A methionine on one strand of the target sat in the middle of this site, with side chains from all three binding loops of a nanobody gathered around it. The target was uL24, a protein of the large ribosomal subunit, from the Terrabacteria group.

Target sequence: MAARVKREDTVQVVRGRDKGKRGTVQQVDRREGVALVEGVNIVKKHVRAGQQTARQAGIISMETPIALSKLMPVCPSCDRPVRVGIKALQDGTKSRVCKRCGEMLS

Starting nanobody sequence: DVQLVESGGGLVQAGGSLRLSCAASGFFFNLWPLYWGRQAPGKGREWVSGINPNGRITAYASSVKGRFTISRDNAKNTLYLQMNNLKPEDTALYYCARIKPGAVTFDGPAYWGQGTQVTVSS

Modelled complex:
């Protein structure tokens, strides 16, 4: 079954605390149904600059995995989160298509 | 089930070095930020160092910055803490941790191991 959400997709969060945010998918775990998305599902730590190594100060932010069920791919033509259809190509591979506008998603 | 098992602690003279390991199982290691904490006798828990999923972003408490190095080997599901120039005040139970889902701070609710004791004598 072709994947609805793939590495390097732009996705939008459609449910939960980050609803409305967009980010690029960095990794996907299909067995556990989660993805790591840039700028999404952030945890923070306030750190103080140390005298010996003052290169690190302020807030450190790191992404954590978010459920795939909370994400939809963004169609670049529609500029909206969309449902995805599947179309078989002439070379035997499968491509995702936007169900709103019909354009292929890469 | 999330499991975190620390090792590598021991007794060491001041100025010495130790390398701690944390073997992880029960979760997709590569997707999660991780951290080391410690608890000295009679004190609360102290966040020591953290690392993002791909290992490129690290952070340190000011008390250990420049002496400790966090790293991870995502192929071996193992988190490390290299501790150099150890001081008696570094004596503590050291534990690794993974944040729980929905946490909003890096040192918030977590799964953590039983810890490994580090004792630094003068």
């Amino acid at each position: 079954m072709a994947a609805r959400v793939k590495r390097e997709d732009t996705v939008q969060v459609v449910r939960g605390r980050d609803k409305g945010k967009r980010g690029t998918v960095q990794q996907v775990d299909r067995r556990e149904g989660v993805a790591l998305v840039e700028g999404v599902n952030i945890v923070k730590k306030h750190v103080r600059a140390g005298q010996q190594t003052a290169r690190q100060a302020g807030i450190i932010s790191m992404e954590t995995p978010i459920a795939l069920s909370k994400l939809m791919p963004v169609c670049p033509s529609c500029d909206r989160p969309v449902r995805v259809g599947i179309k078989a190509l002439q070379d035997g591979t499968k491509s995702r298509v936007c169900k709103r506008c019909g354009e292929m998603l890469s | 089930d999330v499991q975190l098992v620390e090792s590598g602690g021991g007794l060491v003279q001041a100025g010495g070095s130790l390398r701690l390991s944390c073997a992880a199982s029960g979760f997709f290691f590569n997707l999660w930020p991780l951290y080391w904490g410690r608890q000295a006798p009679g004190k609360g828990r102290e966040w020591v160092s953290g690392i993002n999923p791909n290992g490129r972003i690290t952070a340190y408490a000011s008390s250990v910055k420049g002496r400790f190095t966090i790293s991870r080997d995502n192929a071996k599901n193992t988190l490390y803490l290299q501790m150099n120039n150890l001081k008696p005040e570094d004596t503590a139970l050291y534990y690794c941790a993974r944040i729980k889902p929905g946490a909003v701070t890096f040192d918030g609710p977590a799964y953590w191991g039983q810890g490994t004791q580090v004792t630094v004598s003068s």

Every structure and outcome here came from computer prediction, and none was measured in an experiment. Residues are numbered sequentially along each chain, without an antibody numbering scheme. Each variant was built on the best design so far, the baseline, and compared with it.

## Variant 1: L31M

The binder's Leu31, in the CDR1 loop, rested against the target's Gln27, Asp29, Leu36 and Pro65. With L31M, predicted affinity improved greatly over the start, and this variant became the baseline.

Met31 gave up Leu36 but kept the other neighbors and reached the target's Val28, Val34 and Ala35. Both side chains are hydrophobic, so the likely difference was shape: leucine's forked tip may have fitted this patch awkwardly.

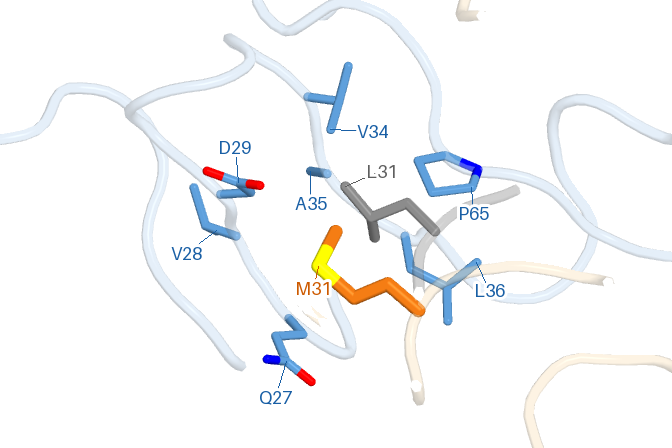
L31M, with the old side chain in gray, the new one in orange, and target residues including Gln27, Val34, Leu36 and Pro65 in blue. Here and below, any dashes link polar atoms that lie close in one sampled model; only those that persist from model to model count as bonds in the text.

## Variant 2: P53H

In CDR2, the binder's Pro53 lay against the target's Leu36. The P53H variant was predicted to bind better, and the substitution was carried forward.

His53 touched the same leucine, so the contacts alone did not explain the gain. The flat ring may have covered Leu36 better, or removing proline may have relaxed the loop.

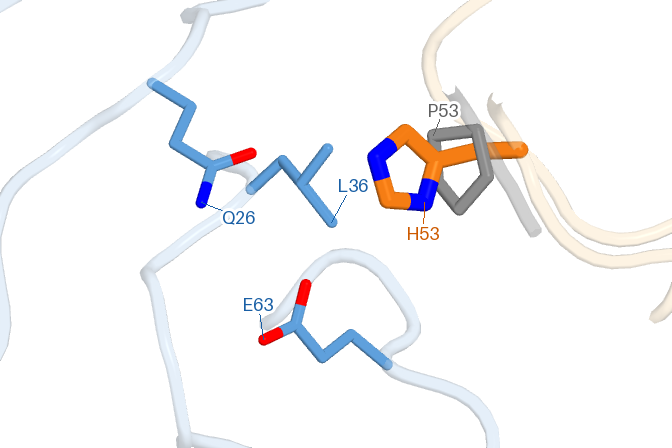
P53H beside the target's Gln26, Leu36 and Glu63.

## Variant 3: V104E

Val104, in the binder's CDR3, only grazed the target's Arg17 and Val43. Taking on V104E brought essentially no change in modelled binding, and the baseline stood.

Glu104 settled against Arg17, but no salt bridge appeared. Opposite charges on a surface often gain little from meeting, since water already satisfies both, and that may have applied here.

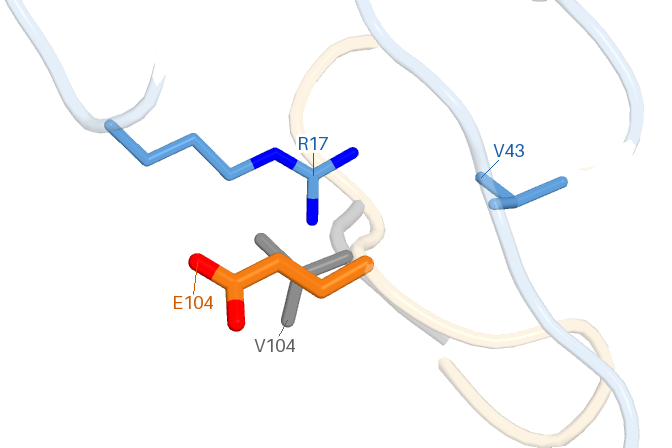
V104E with the target's Arg17 and Val43.

## Variant 4: I57V

The binder's Ile57, in CDR2, leaned on the target's central methionine, Met62. After I57V, predicted affinity stayed near the baseline's, so isoleucine was kept.

The shorter valine only brushed the target's Ser61 and Met62. The closer contact had apparently contributed little.

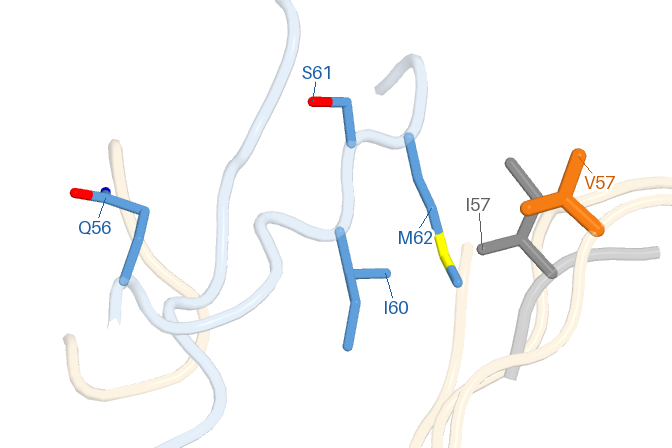
I57V near the target's Gln56, Ile60, Ser61 and Met62.

## Variant 5: G50A

The binder's Gly50, also in CDR2, made only glancing contact with the target's Met62. The G50A variant was expected to bind about as well as the baseline and was set aside.

Alanine's methyl group did make firmer contact with Met62, but the added hydrophobic surface was probably too small to matter.

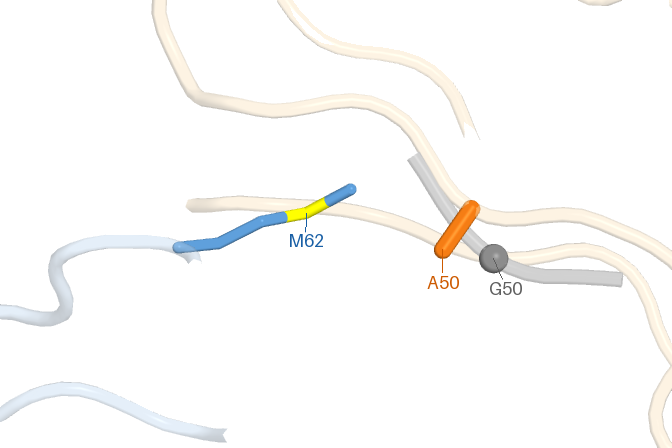
The binder's G50A substitution next to the target's Met62.

## Variant 6: A103S

Ala103, in the binder's CDR3, sat just within reach of the target's Val43. Introducing A103S left computed binding much the same, and alanine stayed.

Ser103 was similarly remote from Val43. This fringe position seemed indifferent to an extra hydroxyl group.

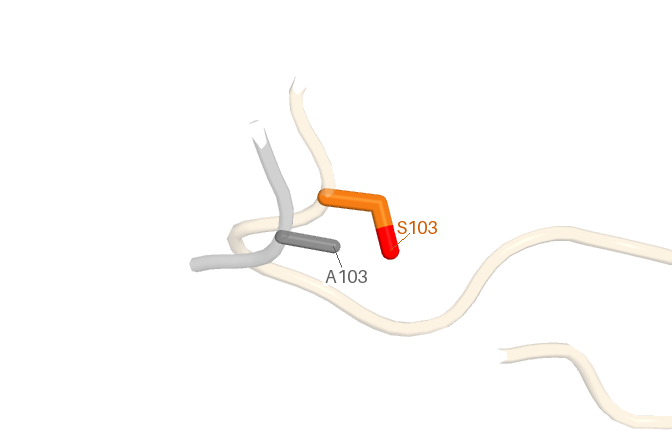
A103S, with no target residue close enough to be drawn.

## Variant 7: F28T and P101V

The binder's Phe28, in CDR1, lay against the target's Asp29, while Pro101, in CDR3, touched the target's Val34. With F28T and P101V together, predicted affinity improved, and both joined the baseline.

Thr28 stayed against Asp29 and added a hydrogen bond to it, while Val101 kept the Val34 contact. Elsewhere, the binder's Met31 reached the target's Leu36, and the backbone of its Asn30 hydrogen-bonded to the target's Gln27. The binder's framework residue Ser62 also formed a hydrogen bond with the backbone of the target's Gly50. A hydroxyl plausibly suited aspartate better than a phenyl ring did, but neither substitution was tested alone, so the credit could not be divided.

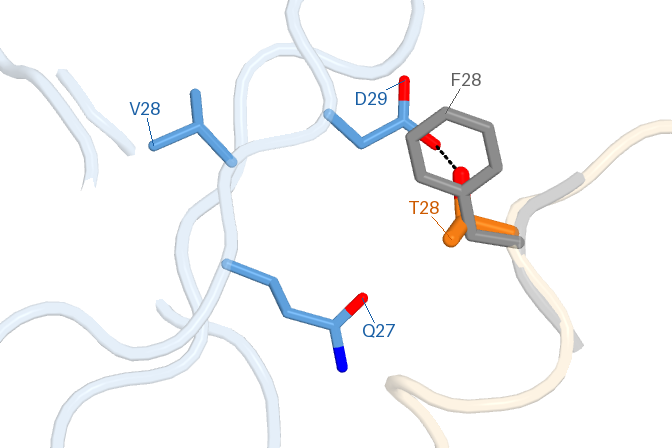
F28T alongside the target's Gln27, Val28 and Asp29.

## Variant 8: R98Y

Arg98, in the binder's CDR3, formed a salt bridge with the target's Glu32. The R98Y variant was predicted to bind far worse and was dropped.

Tyr98 found no lasting partner on the target. The binder also lost its Ser62 hydrogen bond and the contact between its Val101 and the target's Val34. Neutral tyrosine could not replace the charge pair, which may also have held CDR3 in position.

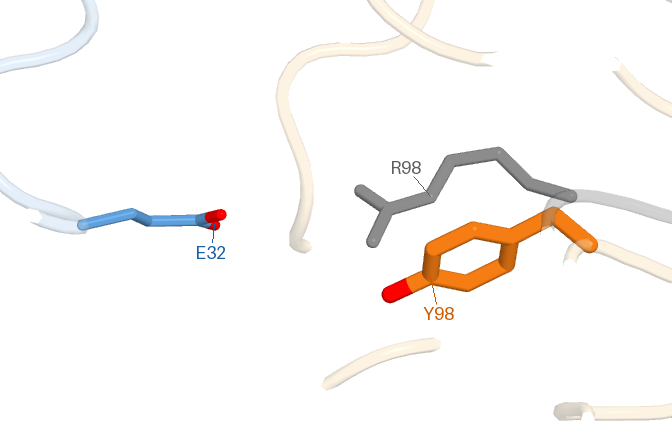
R98Y with the target's Glu32.

## Variant 9: M31I

The binder's Met31 now spanned the target's Gln27, Val28, Asp29, Val34, Ala35, Leu36 and Pro65. Making the M31I substitution produced no real change in predicted binding, and methionine remained.

Ile31 touched only Gln27, Leu36 and Pro65. The binder's backbone lost the hydrogen bond at Asn30 and gained one from Thr28 to the target's Asp29. Because this smaller footprint served about equally well, methionine's earlier advantage over leucine probably owed more to fit than to reach.

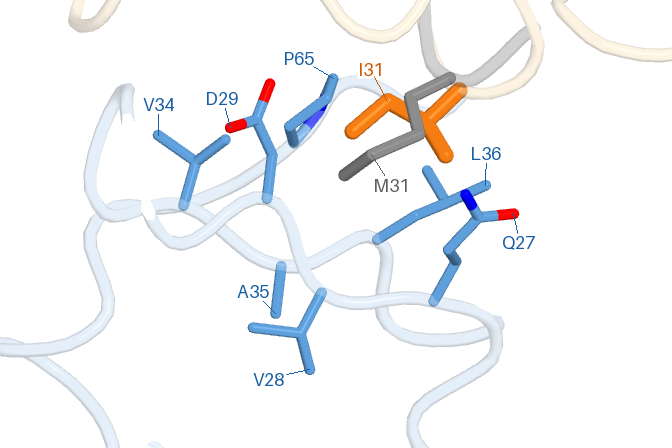
M31I among target residues including Gln27, Asp29, Val34, Leu36 and Pro65.

## Variant 10: A59S

Ala59, in the binder's CDR2, sat against the target's Ile60. With A59S, modelled affinity held roughly steady, and the baseline was unchanged.

Ser59 kept the Ile60 contact, suggesting that either small side chain fitted. The binder's Ser62 hydrogen bond disappeared at no evident cost, so it was probably a minor interaction.

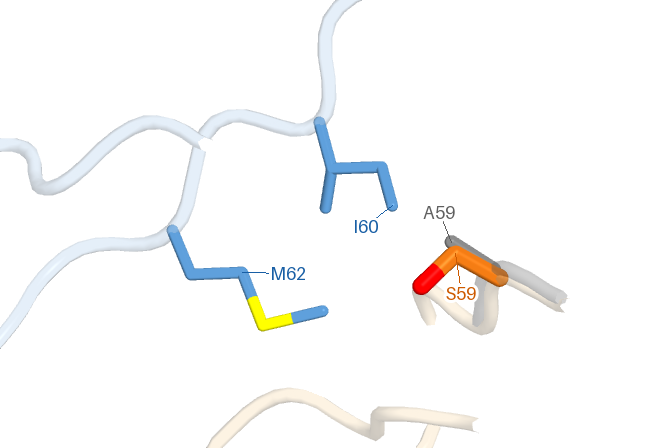
A59S beside the target's Ile60 and Met62.

## Variant 11: N30S and V104R

The binder's Asn30, in CDR1, bonded to the target's Gln27 through its backbone, and Val104 by now rested on the target's Arg17. The variant carrying N30S and V104R was computed to bind about the same, and neither substitution was kept.

Ser30 preserved the backbone bond and added another hydrogen bond to Gln27. Arg104 lay against Arg17, bringing like charges close. A gain and a penalty may have cancelled, although the earlier result with glutamate suggested that charge at position 104 simply mattered little.

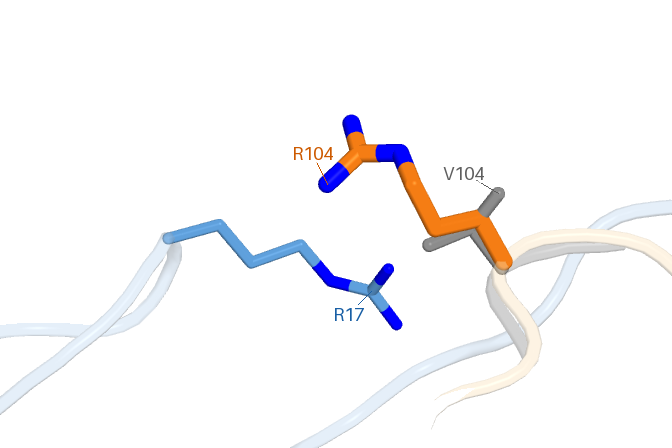
V104R next to the target's Arg17.

## Variant 12: T28H

The binder's Thr28 touched the target's Asp29 and hydrogen-bonded to it. Taking on T28H left predicted binding about where it was, so threonine stayed.

His28 kept the contact without the hydrogen bond, and the bond from the binder's Ser62 went too. This argued against crediting the gain in variant 7 to threonine's hydrogen bond alone.

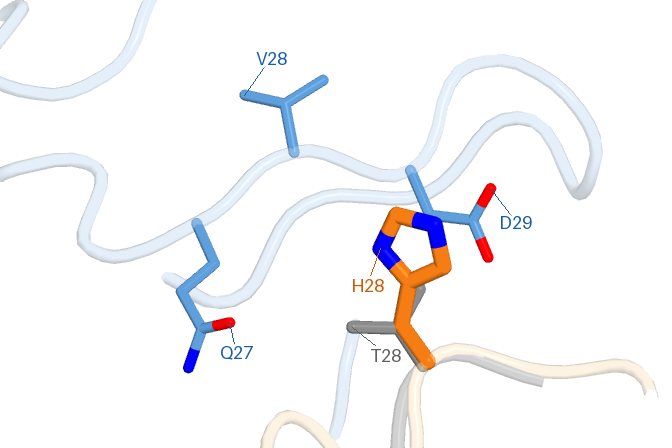
T28H with the target's Gln27, Val28 and Asp29.

## Variant 13: I51E and R98F

The binder's Ile51, in CDR2, skimmed the target's Met62, while Arg98 paired with the target's Glu32. With I51E and R98F, predicted affinity fell far below the baseline's, and both were discarded.

Glu51 remained at the edge of Met62, and Phe98 made no stable contact. The binder lost its Ser62 bond, and its Met31 and Ile99 parted from the target's Val28 and Thr64, respectively. Its Trp32 picked up Thr64, and Val104 formed a backbone-to-backbone hydrogen bond with the target's Lys44. The missing salt bridge was a likely cause, as with R98Y, but a new charge at position 51 could also have hurt.

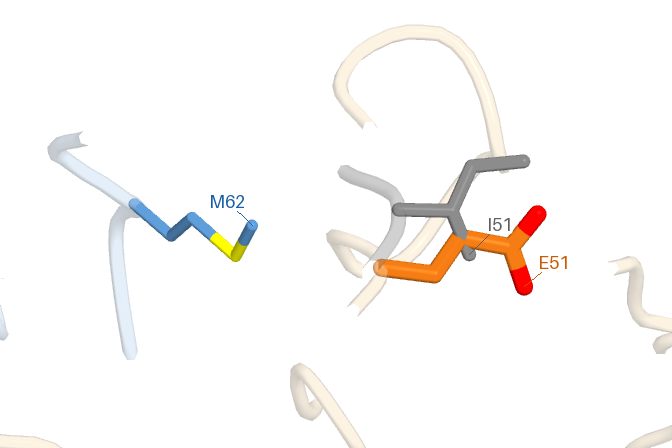
I51E near the target's Met62.

## Variant 14: W32I

Trp32, in the binder's CDR1, lay against the target's Pro65. The W32I variant was expected to bind much more weakly, and tryptophan was retained.

Ile32 still touched Pro65, but the binder's Arg98 lost its salt bridge, Met31 left the target's Val28, and the Ser62 bond vanished. The backbone bond between the binder's Val104 and the target's Lys44 appeared again. The broad indole ring may have both covered the proline and braced the neighboring loops.

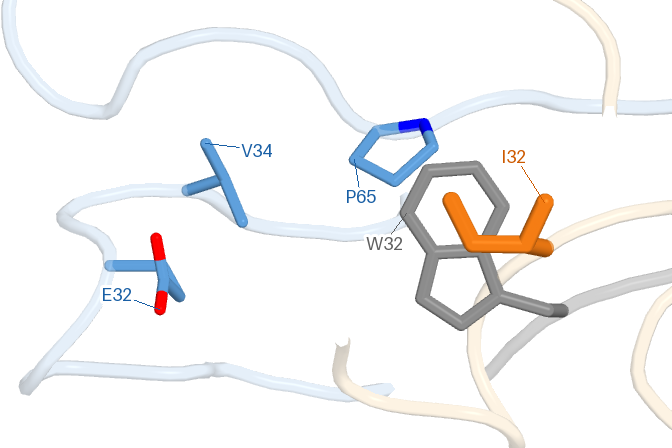
W32I with the target's Glu32, Val34 and Pro65.

## Variant 15: N30H and W32Y

In the baseline, the binder's Asn30 made its backbone bond to the target's Gln27, and Trp32 met the target's Pro65. Introducing N30H and W32Y caused a large loss of modelled binding, so neither went forward.

His30 hydrogen-bonded to Gln27 in place of the backbone bond. Tyr32 kept Pro65 and added a hydrogen bond to the target's Glu32. The binder's Thr28 and Met31 no longer sat closely against the target's Asp29 and Leu36, respectively, and the Ser62 bond was lost. Given W32I, removing tryptophan was the likelier cause, though this pair could not establish that.

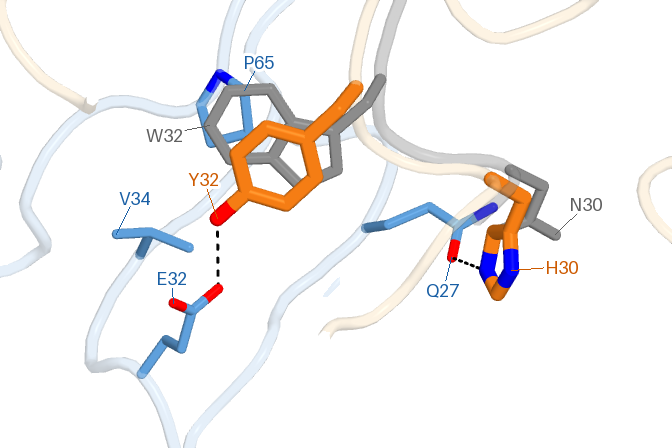
W32Y and N30H among the target's Gln27, Glu32, Val34 and Pro65.

## Variant 16: T28Q and N30H

The binder's Thr28 and Asn30 hydrogen-bonded to the target's Asp29 and Gln27, respectively. With T28Q and N30H, predicted affinity was about level with the baseline's, and the baseline stood.

Gln28 and His30 touched the same partners without those bonds. The binder's Met31 left the target's Leu36, and its Ser62 bond was absent. These interactions appeared dispensable, and the tolerance of His30 here pointed further toward W32Y as the problem in the previous variant.

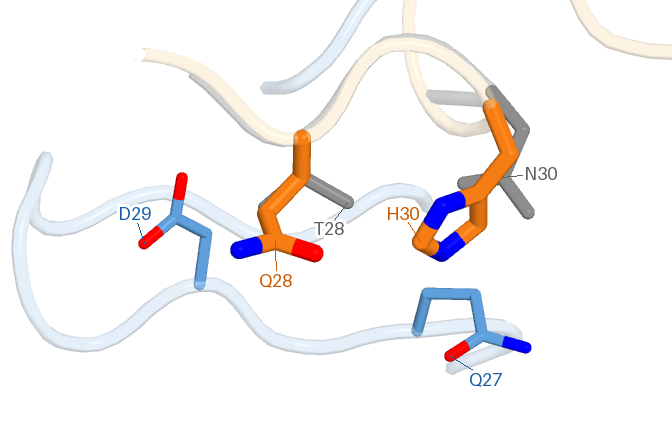
T28Q and N30H beside the target's Gln27 and Asp29.

## The best design

Variant 7 was the best overall. It carried F28T, L31M, P53H and P101V, and was predicted to bind far better than the start, with a confidently modelled interface.

Final sequence: DVQLVESGGGLVQAGGSLRLSCAASGFTFNMWPLYWGRQAPGKGREWVSGINHNGRITAYASSVKGRFTISRDNAKNTLYLQMNNLKPEDTALYYCARIKVGAVTFDGPAYWGQGTQVTVSS

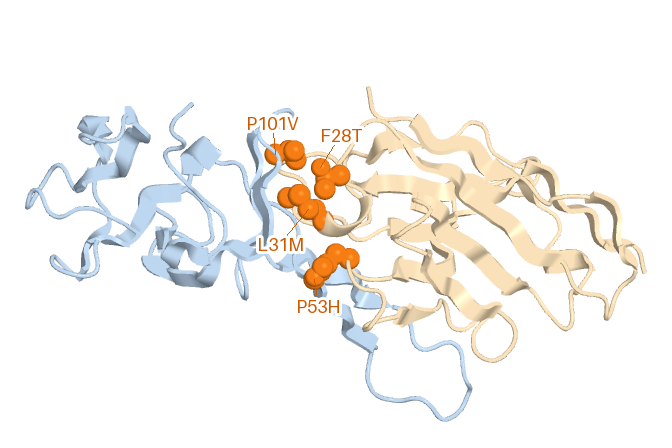
The final complex, with the target in pale blue, the binder in pale orange, and the side chains changed by F28T, L31M, P53H and P101V as orange spheres.

## What this target wanted from a binder

The predictions favored arginine at binder position 98, paired with the target's Glu32, and tryptophan at 32, against the target's Pro65. On the hydrophobic patch around the target's Val34, Leu36 and Pro65, they preferred methionine over leucine at binder position 31, with isoleucine about as good as methionine, and histidine over proline at 53. The binder's Thr28 and Val101 were favored as a pair.

The binder's Pro33, Trp47, Asn52, Ile99 and Phe106 covered the surface around the target's Val43, Lys45 and Met62, and its Asp107 formed a salt bridge with Lys45. None was varied, so their importance remained untested. The substitutions tried at binder positions 50, 57, 59, 103 and 104 made little computed difference.

Above all, the predictions argued against replacing the binder's Arg98 or Trp32. Every variant that gave up either was expected to bind far worse, even when new hydrogen bonds formed.